# Tuning an antibody against a complex I assembly factor

The target is NADH dehydrogenase [ubiquinone] 1 alpha subcomplex assembly factor 3 from Rhodobacterales, or possibly one domain of it. Its site combines largely nonpolar strands with helices and charged loops.

Target sequence: MEINEVSFNGQPPVDSYGPGFFRVSNIIHKGALFLTLKGSIDWTGLDDLAAIIENKDDYDVVFIGMGKEISPLPKAISNRLEKAGVPFEVMNSPSACRTYNVLLSEERRVGLAVLPI

Starting antibody Fv: VH: EVQLVESGGGLVQPGGSLRLSCAASGFTSSKYFMHWVRQAPGKGLEWVASIYSDGSRKYYADSVKGRFTISADTSKNTAYLQMNSLRAEDTAVYYCARGGYYSSYFLYMAYWGQGTLVTVSS VL: DIQMTQSPSSLSASVGDRVTITCRASQSVEILLAWYQQKPGKAPKLLIYSASRLQSGVPSRFSGSRSGTDFTLTISSLQPEDFATYYCQQSFRSSYTFGEGTKVEIK

This is the structural model for those sequences.
Amino acid sequence: MEINEVSFNGQPPVDSYGPGFFRVSNIIHKGALFLTLKGSIDWTGLDDLAAIIENKDDYDVVFIGMGKEISPLPKAISNRLEKAGVPFEVMNSPSACRTYNVLLSEERRVGLAVLPI
Amino acid sequence: EVQLVESGGGLVQPGGSLRLSCAASGFTSSKYFMHWVRQAPGKGLEWVASIYSDGSRKYYADSVKGRFTISADTSKNTAYLQMNSLRAEDTAVYYCARGGYYSSYFLYMAYWGQGTLVTVSS
Amino acid sequence: DIQMTQSPSSLSASVGDRVTITCRASQSVEILLAWYQQKPGKAPKLLIYSASRLQSGVPSRFSGSRSGTDFTLTISSLQPEDFATYYCQQSFRSSYTFGEGTKVEIK
Repeated sequence: MEINEVSFNGQPPVDSYGPGFFRVSNIIHKGALFLTLKGSIDWTGLDDLAAIIENKDDYDVVFIGMGKEISPLPKAISNRLEKAGVPFEVMNSPSACRTYNVLLSEERRVGLAVLPI
Repeated sequence: EVQLVESGGGLVQPGGSLRLSCAASGFTSSKYFMHWVRQAPGKGLEWVASIYSDGSRKYYADSVKGRFTISADTSKNTAYLQMNSLRAEDTAVYYCARGGYYSSYFLYMAYWGQGTLVTVSS
Repeated sequence: DIQMTQSPSSLSASVGDRVTITCRASQSVEILLAWYQQKPGKAPKLLIYSASRLQSGVPSRFSGSRSGTDFTLTISSLQPEDFATYYCQQSFRSSYTFGEGTKVEIK
């Protein structure tokens, strides 16, 4: 496979984050961020579960970051993801980014769906 | 109904070999990690090896590297542990354990078999 | 490898007591920590996952919490069926390390 850049399983780690943004591959992403082995996917946040569901074969678990503070995933959302067979783990966004990076570095197939802090 | 059944345990001499099997049934997903965890008599749990369901991404504890080989056959829903160059300290009950595909079960050992005893003794 | 240090190694308590078991990770495991219960002669059972999430079918007297790399399993009112050994286990690194176990005995 021809690849212009080296990524873990074809997807980049999160380089850094701050209020309202994430840095990935030295590019600033404002707002919510969704990463899979396909790279960054257009995603507006938890109002767009279709993107997470449509890409579920790209990861064995997706880490869902709920923003600055830990917050439970709304039950309607978790029910839809479970019914669709989406394997997910919920945490605050900083923890999700760190967990994603570590597991990605061990070549685990992981996705990241994070709300900004 | 979800079930994991280990087999292949028994008595073996030091330096010998043994192959354990873990047959899974009742699971709805083909994507999972399978684990082998052992427990020596009167001791705690020790992780031994893990494999992703497609036969890729194998991990071993340092204590068994080079001697044990984990494998999987998705068509049979079965994982295997080939144990070579067995030592007395390998004496234990060997459990297979599995995460689920849904939710955070993927990352944890949500399902366990009953265990199979391996005794390494002259 | 990440070392998981449990304390105490054993304890005795009366029915109705509040029991607390701790587990310390040698480095961050975020929330990727589980607690298992094992009764003599039986396979382990998952109690708590993601540090604080209760597994389906587990009584609400069990709870888990985290403070940095310190994790706690609490049994709010010990019952006779809670006589068992409890293990923590991290899933953050692929070595899947277990704690040494805490044996809970009922007086």

Antibody residues are marked HC (heavy chain) or LC (light chain); unmarked residues belong to the target. Numbering is sequential along each chain. Every structure, gain, loss and tie here is computed rather than measured.

## HC Y52M and HC L107I

What do methionine in CDR-H2 and isoleucine in CDR-H3 bring? They are expected to reduce affinity sharply. Originally, HC Y52 hydrogen-bonds to D60 and R109, while HC L107 rests against F63. The variant cannot be placed reliably, so neither swap can be blamed. The starting antibody remains the working design.

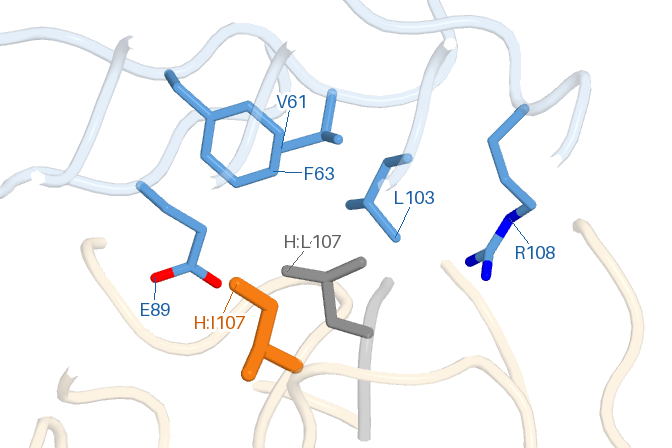
HC L107I is shown with V61, F63 and L103, the old side chain in gray, the new in orange and the target in blue. Here and below, any dashes link polar atoms that lie close in one sampled model; a bond that most other predictions lack is treated as absent in the text.

## HC Y101F and LC E30I

How do two less polar side chains fare? They come out far behind in the prediction, with no dependable pose. HC Y101 only grazes G85, whereas LC E30 hydrogen-bonds to S95 and forms a salt bridge with R98. Isoleucine can do neither, a plausible cost.

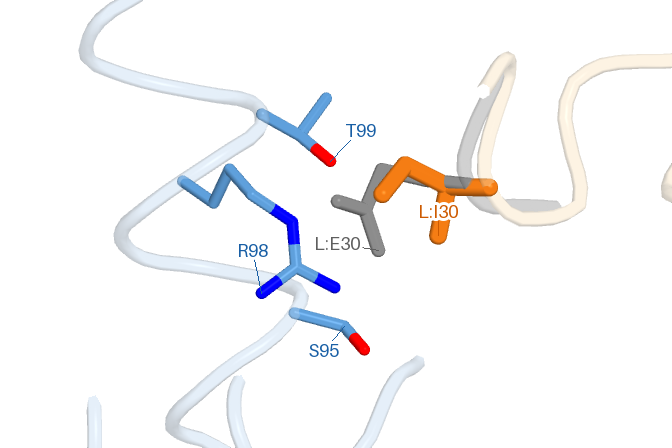
LC E30I appears with target S95, R98 and T99.

## HC Y101W and LC I31D

What about a larger ring and a new acid? The modelled interaction gets much weaker, and its geometry is uncertain. Aspartate puts charge where LC I31 meets nonpolar M91, which may be unfavorable, though tryptophan could also crowd the G85 loop.

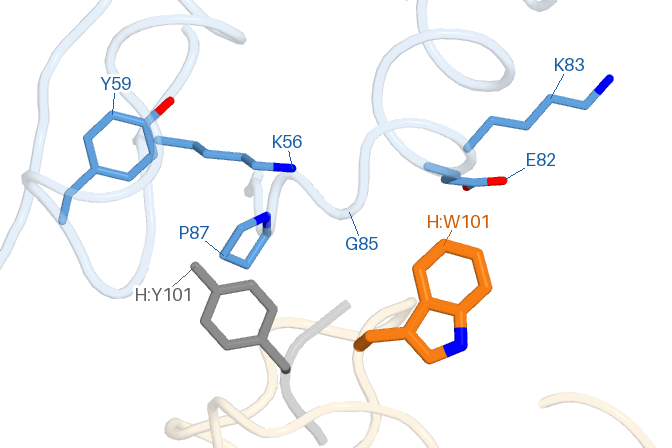
HC Y101W is drawn with target K56, G85 and P87.

## HC Y52D and LC F92Q

What happens when two aromatics become smaller and polar? Predicted affinity is about unchanged, and the swaps are not kept. HC D52 loses the bonds to D60 and R109. LC Q92 gives up V102 and R108 but hydrogen-bonds to T99. Salt bridges to D57 and D60 also disappear, perhaps offset by new bonds to the target backbone at Y59 and E107.

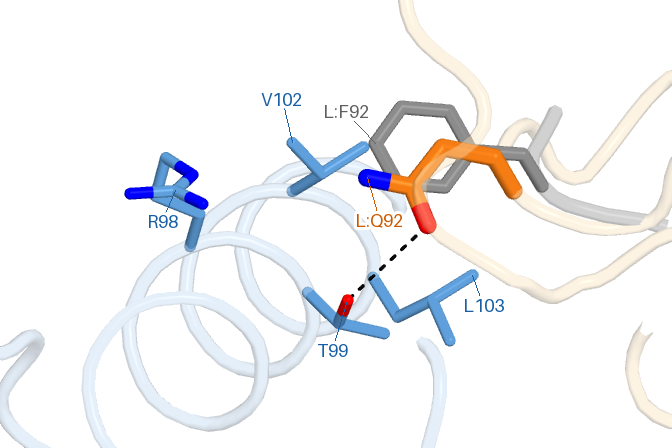
LC F92Q is shown with target T99, V102 and L103.

## LC L32F and LC S94V

How does extra bulk suit the light chain? By the model, this variant is far less likely to bind. LC L32 normally nestles against T99 and L103, and the LC S94 backbone bonds to E106. Crowding is possible, but there is no trustworthy structure to confirm it.

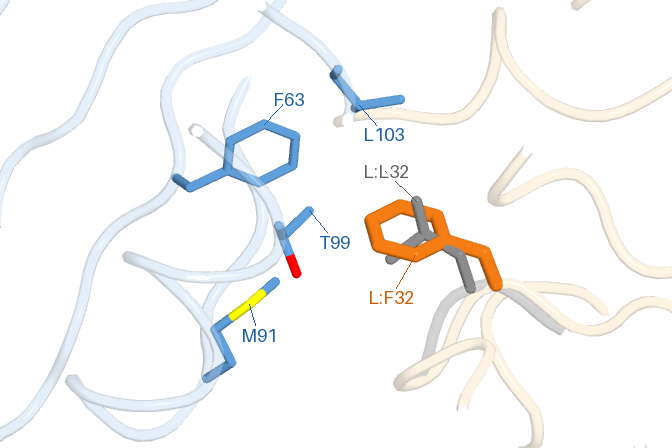
LC L32F appears with target F63, T99 and L103.

## LC E30T and LC Y96Q

And smaller light-chain residues? These come out behind in the prediction. LC T30 touches M91 instead of bonding to S95 and R98, and LC Q96 loses the tyrosine's contact with R108. New heavy-chain contacts with P87 and R108 apparently fail to compensate.

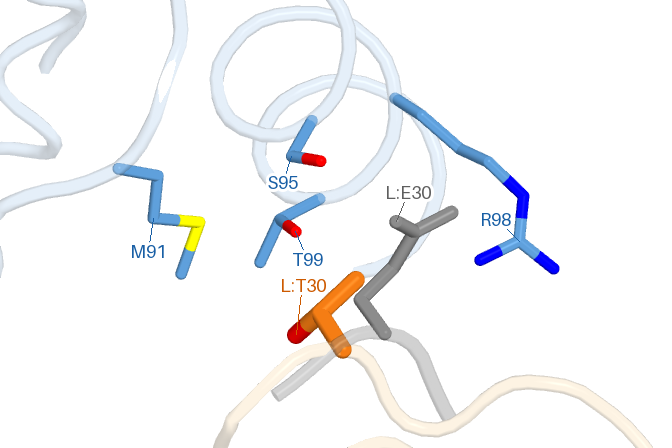
LC E30T is drawn with target M91, S95 and R98.

## HC R57K and LC R93S

What follows from replacing two arginines? Expected affinity falls steeply, leaving no reliable pose. Beforehand, HC R57 pairs with D60, while LC R93 lies against V102 and pairs with E106. Lysine keeps its position's charge, but serine loses both charge and reach, making it the likelier cause.

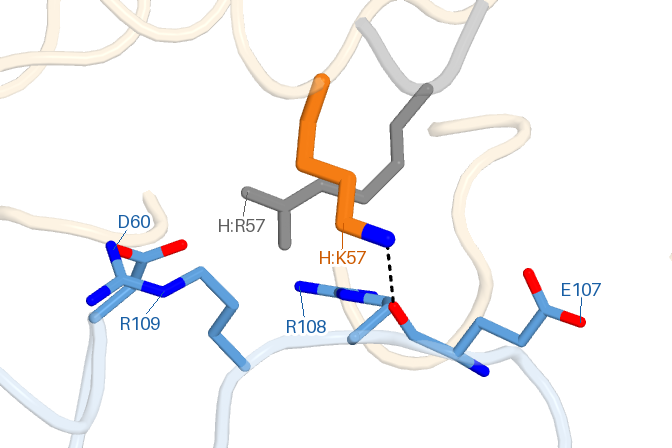
HC R57K is shown with target D60, E107 and R109.

## HC K31R and HC Y102F

Do two conservative heavy-chain swaps matter? They are expected to enhance affinity, and both enter the working design. HC R31 keeps the lysine's bonds to D57, adding a salt bridge to D60 and a hydrogen bond to the target's Y59 backbone. Its broad guanidinium group seems suited to this acidic patch. HC F102 settles against G85 and may share the credit.

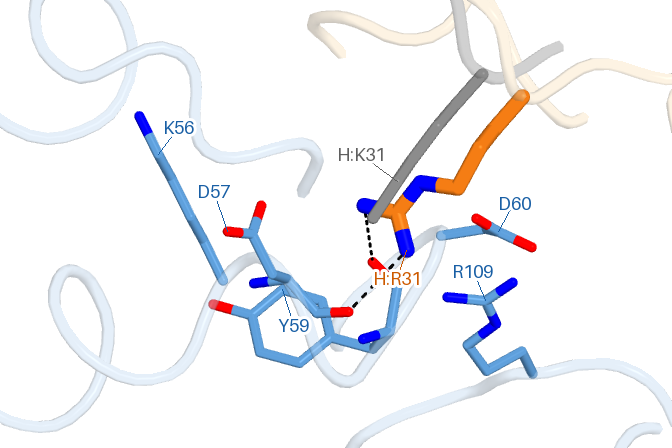
HC K31R appears with target D57, Y59 and D60.

## HC R31K and HC Y101D

What if lysine returns alongside an acid in CDR-H3? The modelled interaction gets weaker. HC K31 holds none of the arginine's bonds to the acidic patch, and HC D101 loses the tyrosine's glancing contacts. Repulsion from nearby D57 and D60 may contribute.

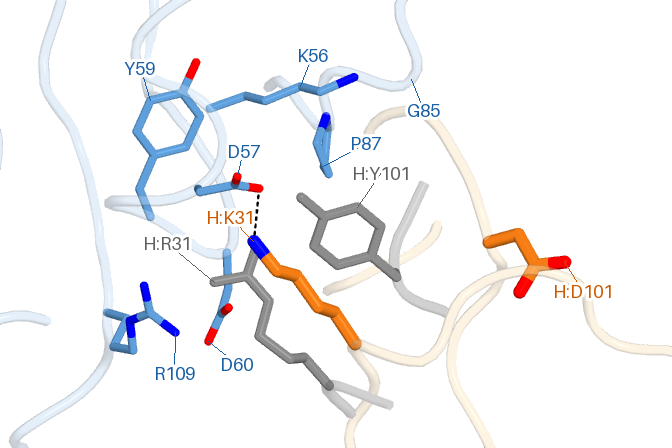
HC R31K and HC Y101D are drawn with target D57, D60 and P87.

## HC F106L and LC R53N

What comes of removing a ring and a positive charge? Binding becomes much less likely, by the model. HC L106 still meets D60 and adds P87, while LC position 53 only brushes the target before and after. The contacts do not explain so large a drop.

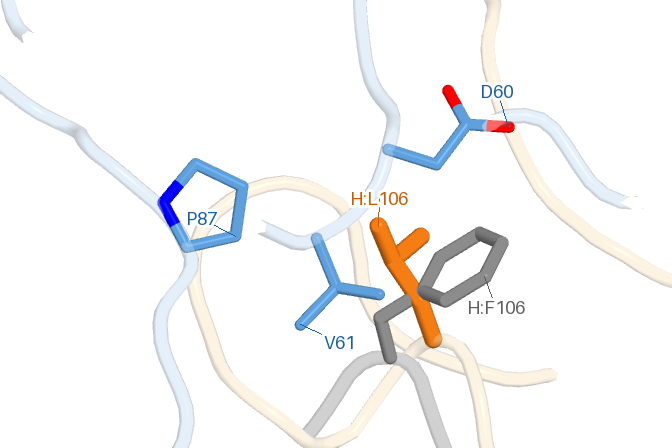
HC F106L is shown with target D60, V61 and P87.

## HC Y101D and LC S94D

How does the site receive two aspartates? The pair lands far behind in the prediction. HC D101 again finds no lasting partner. LC D94 keeps the backbone bond to E106 but brings its own negative charge alongside, which suggests repulsion.

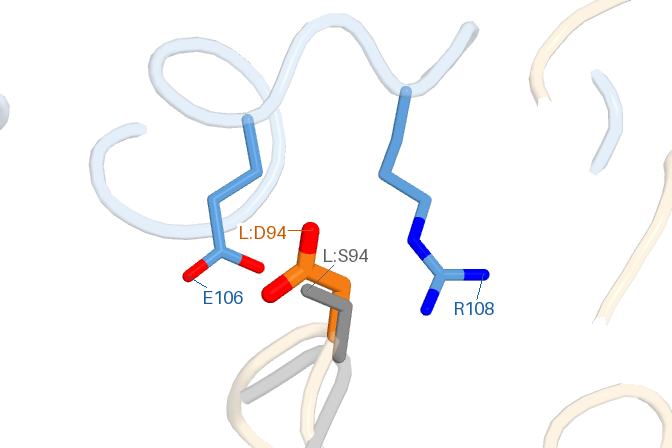
LC S94D appears with target E106 and R108.

## LC S94A and LC Y96W

What do alanine and tryptophan do in CDR-L3? The modelled interaction gets stronger, and both swaps carry forward. LC A94 keeps the backbone bond and fits against E106 without adding charge. LC W96 merely skims R108, losing a hydrogen bond, while HC Y52 gains contact with R109. Closer packing may outweigh the lost bond.

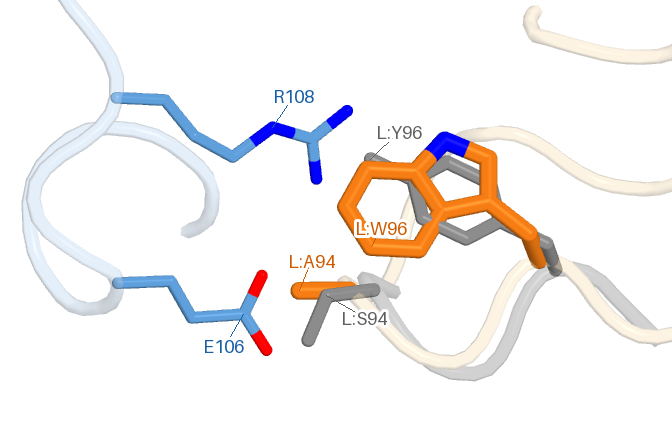
LC S94A and LC Y96W are drawn with target E106 and R108.

## HC R57N and LC S91Q

Where do two amide side chains lead? They are expected to reduce affinity. HC N57 hydrogen-bonds to E107 and R109 but no longer lies snugly against E107, and LC Q91 preserves the backbone bond to R108. HC R31 loses its bond to the D57 backbone, yet R109 gains further partners, so the contacts give no clear explanation.

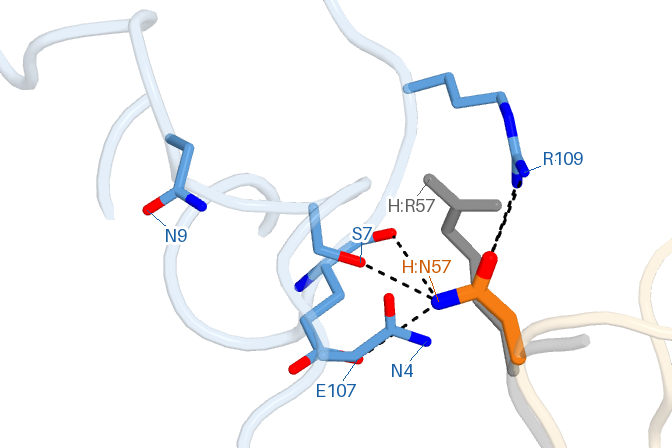
HC R57N is shown with target E107 and R109.

## HC Y59L and HC F102Y

What if one tyrosine leaves and another returns? The design comes out behind in the prediction. HC L59 lacks the hydroxyl that bonds to the E106 backbone, while HC Y102 still meets G85. CDR-L3 also loses bonds to E106 and R108, suggesting that HC Y59 helps steady this region.

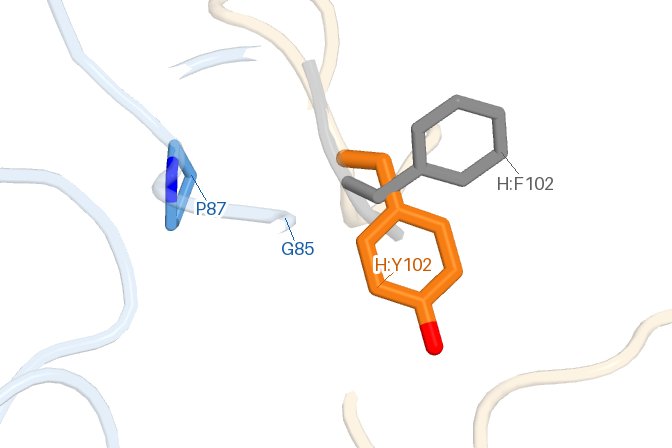
HC F102Y appears with target G85 and P87.

## HC S103G and LC E30D

Does shortening two side chains make a difference? Predicted affinity drops sharply. HC position 103 remains marginal to the interface, though glycine may loosen its loop. LC D30 keeps the S95 bond but loses the R98 salt bridge, and LC L32 slips off T99 and L103. Glutamate's reach therefore seems to matter along with its charge.

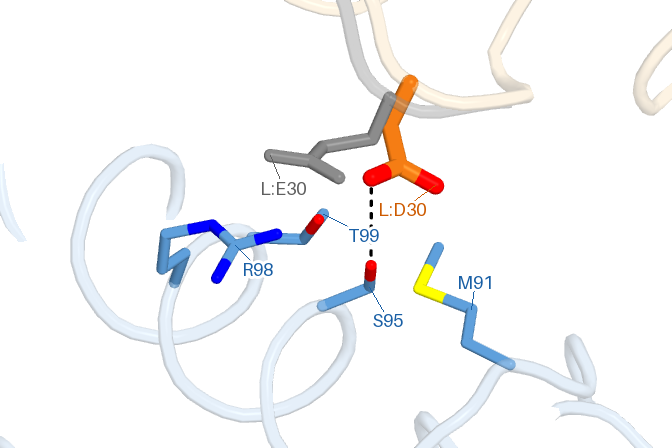
LC E30D is drawn with target S95, R98 and T99.

## HC F102P and HC Y105K

How does CDR-H3 take a proline and a lysine? The pair comes out ahead in the prediction and joins the working design. HC P102 contacts P87 as well as G85, and HC S104 gains a hydrogen bond to E89. Proline may stiffen the loop in a useful shape. HC position 105 has no stable target contact either way, so any contribution from it is probably indirect.

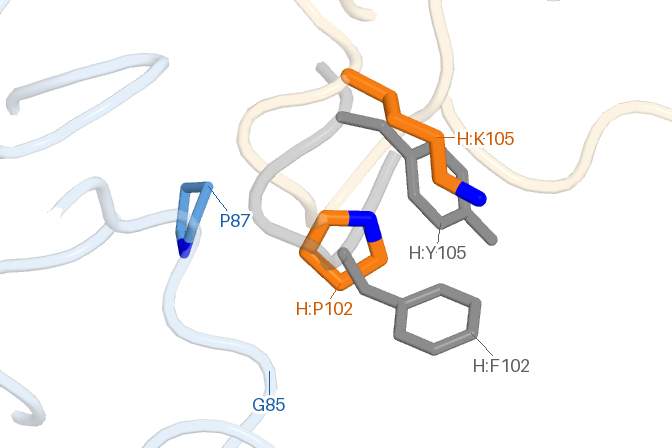
HC F102P and HC Y105K are shown with target G85 and P87.

## HC F106S and LC F92V

What results from trimming two phenylalanines? The modelled interaction weakens greatly. HC S106 trades the ring's contact with D60 for a bond to its backbone. LC V92 retains V102 but loses T99 and the R108 bond. CDR-H3 contacts with P87 and E89 also lapse, so the rings may support the surrounding fit.

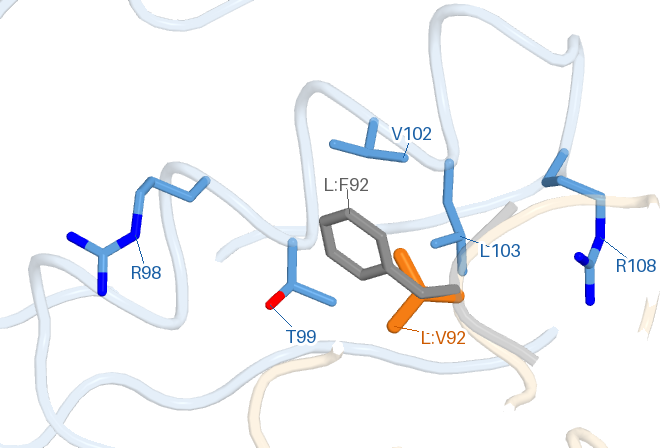
LC F92V appears with target T99, V102 and R108.

## The resulting design and what the target wants

The best design carries HC K31R, HC Y102P, HC Y105K, LC S94A and LC Y96W, and finishes far ahead of the start in the prediction, with a confidently modelled interface.

Final sequence: VH: EVQLVESGGGLVQPGGSLRLSCAASGFTSSRYFMHWVRQAPGKGLEWVASIYSDGSRKYYADSVKGRFTISADTSKNTAYLQMNSLRAEDTAVYYCARGGYPSSKFLYMAYWGQGTLVTVSS VL: DIQMTQSPSSLSASVGDRVTITCRASQSVEILLAWYQQKPGKAPKLLIYSASRLQSGVPSRFSGSRSGTDFTLTISSLQPEDFATYYCQQSFRASWTFGEGTKVEIK

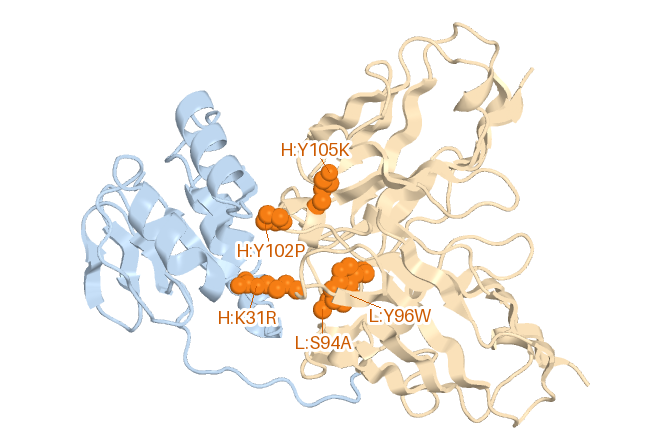
The final complex has the target in pale blue and the antibody in pale orange, with changed side chains as orange spheres.

On the heavy chain, the predictions favor arginine at HC 31 to span D57 and D60, tyrosine at HC 59 to reach the E106 backbone, and proline at HC 102 against G85 and P87. They also favor retaining HC R57 by E107, aromatic HC F106 by D60 and nonpolar HC L107 against V61 and F63.

On the light chain, they favor a long acid at LC 30 for R98, and nonpolar LC I31, LC L32 and LC F92 over M91, T99, V102 and L103. E106 is best matched by positive LC R93 and a small, uncharged residue at LC 94.

The predictions discourage aspartate at LC 31, LC 94 or HC 101, shortening LC E30, and removing the HC F106 ring. Because every swap comes paired with another, these single-position preferences remain inferences.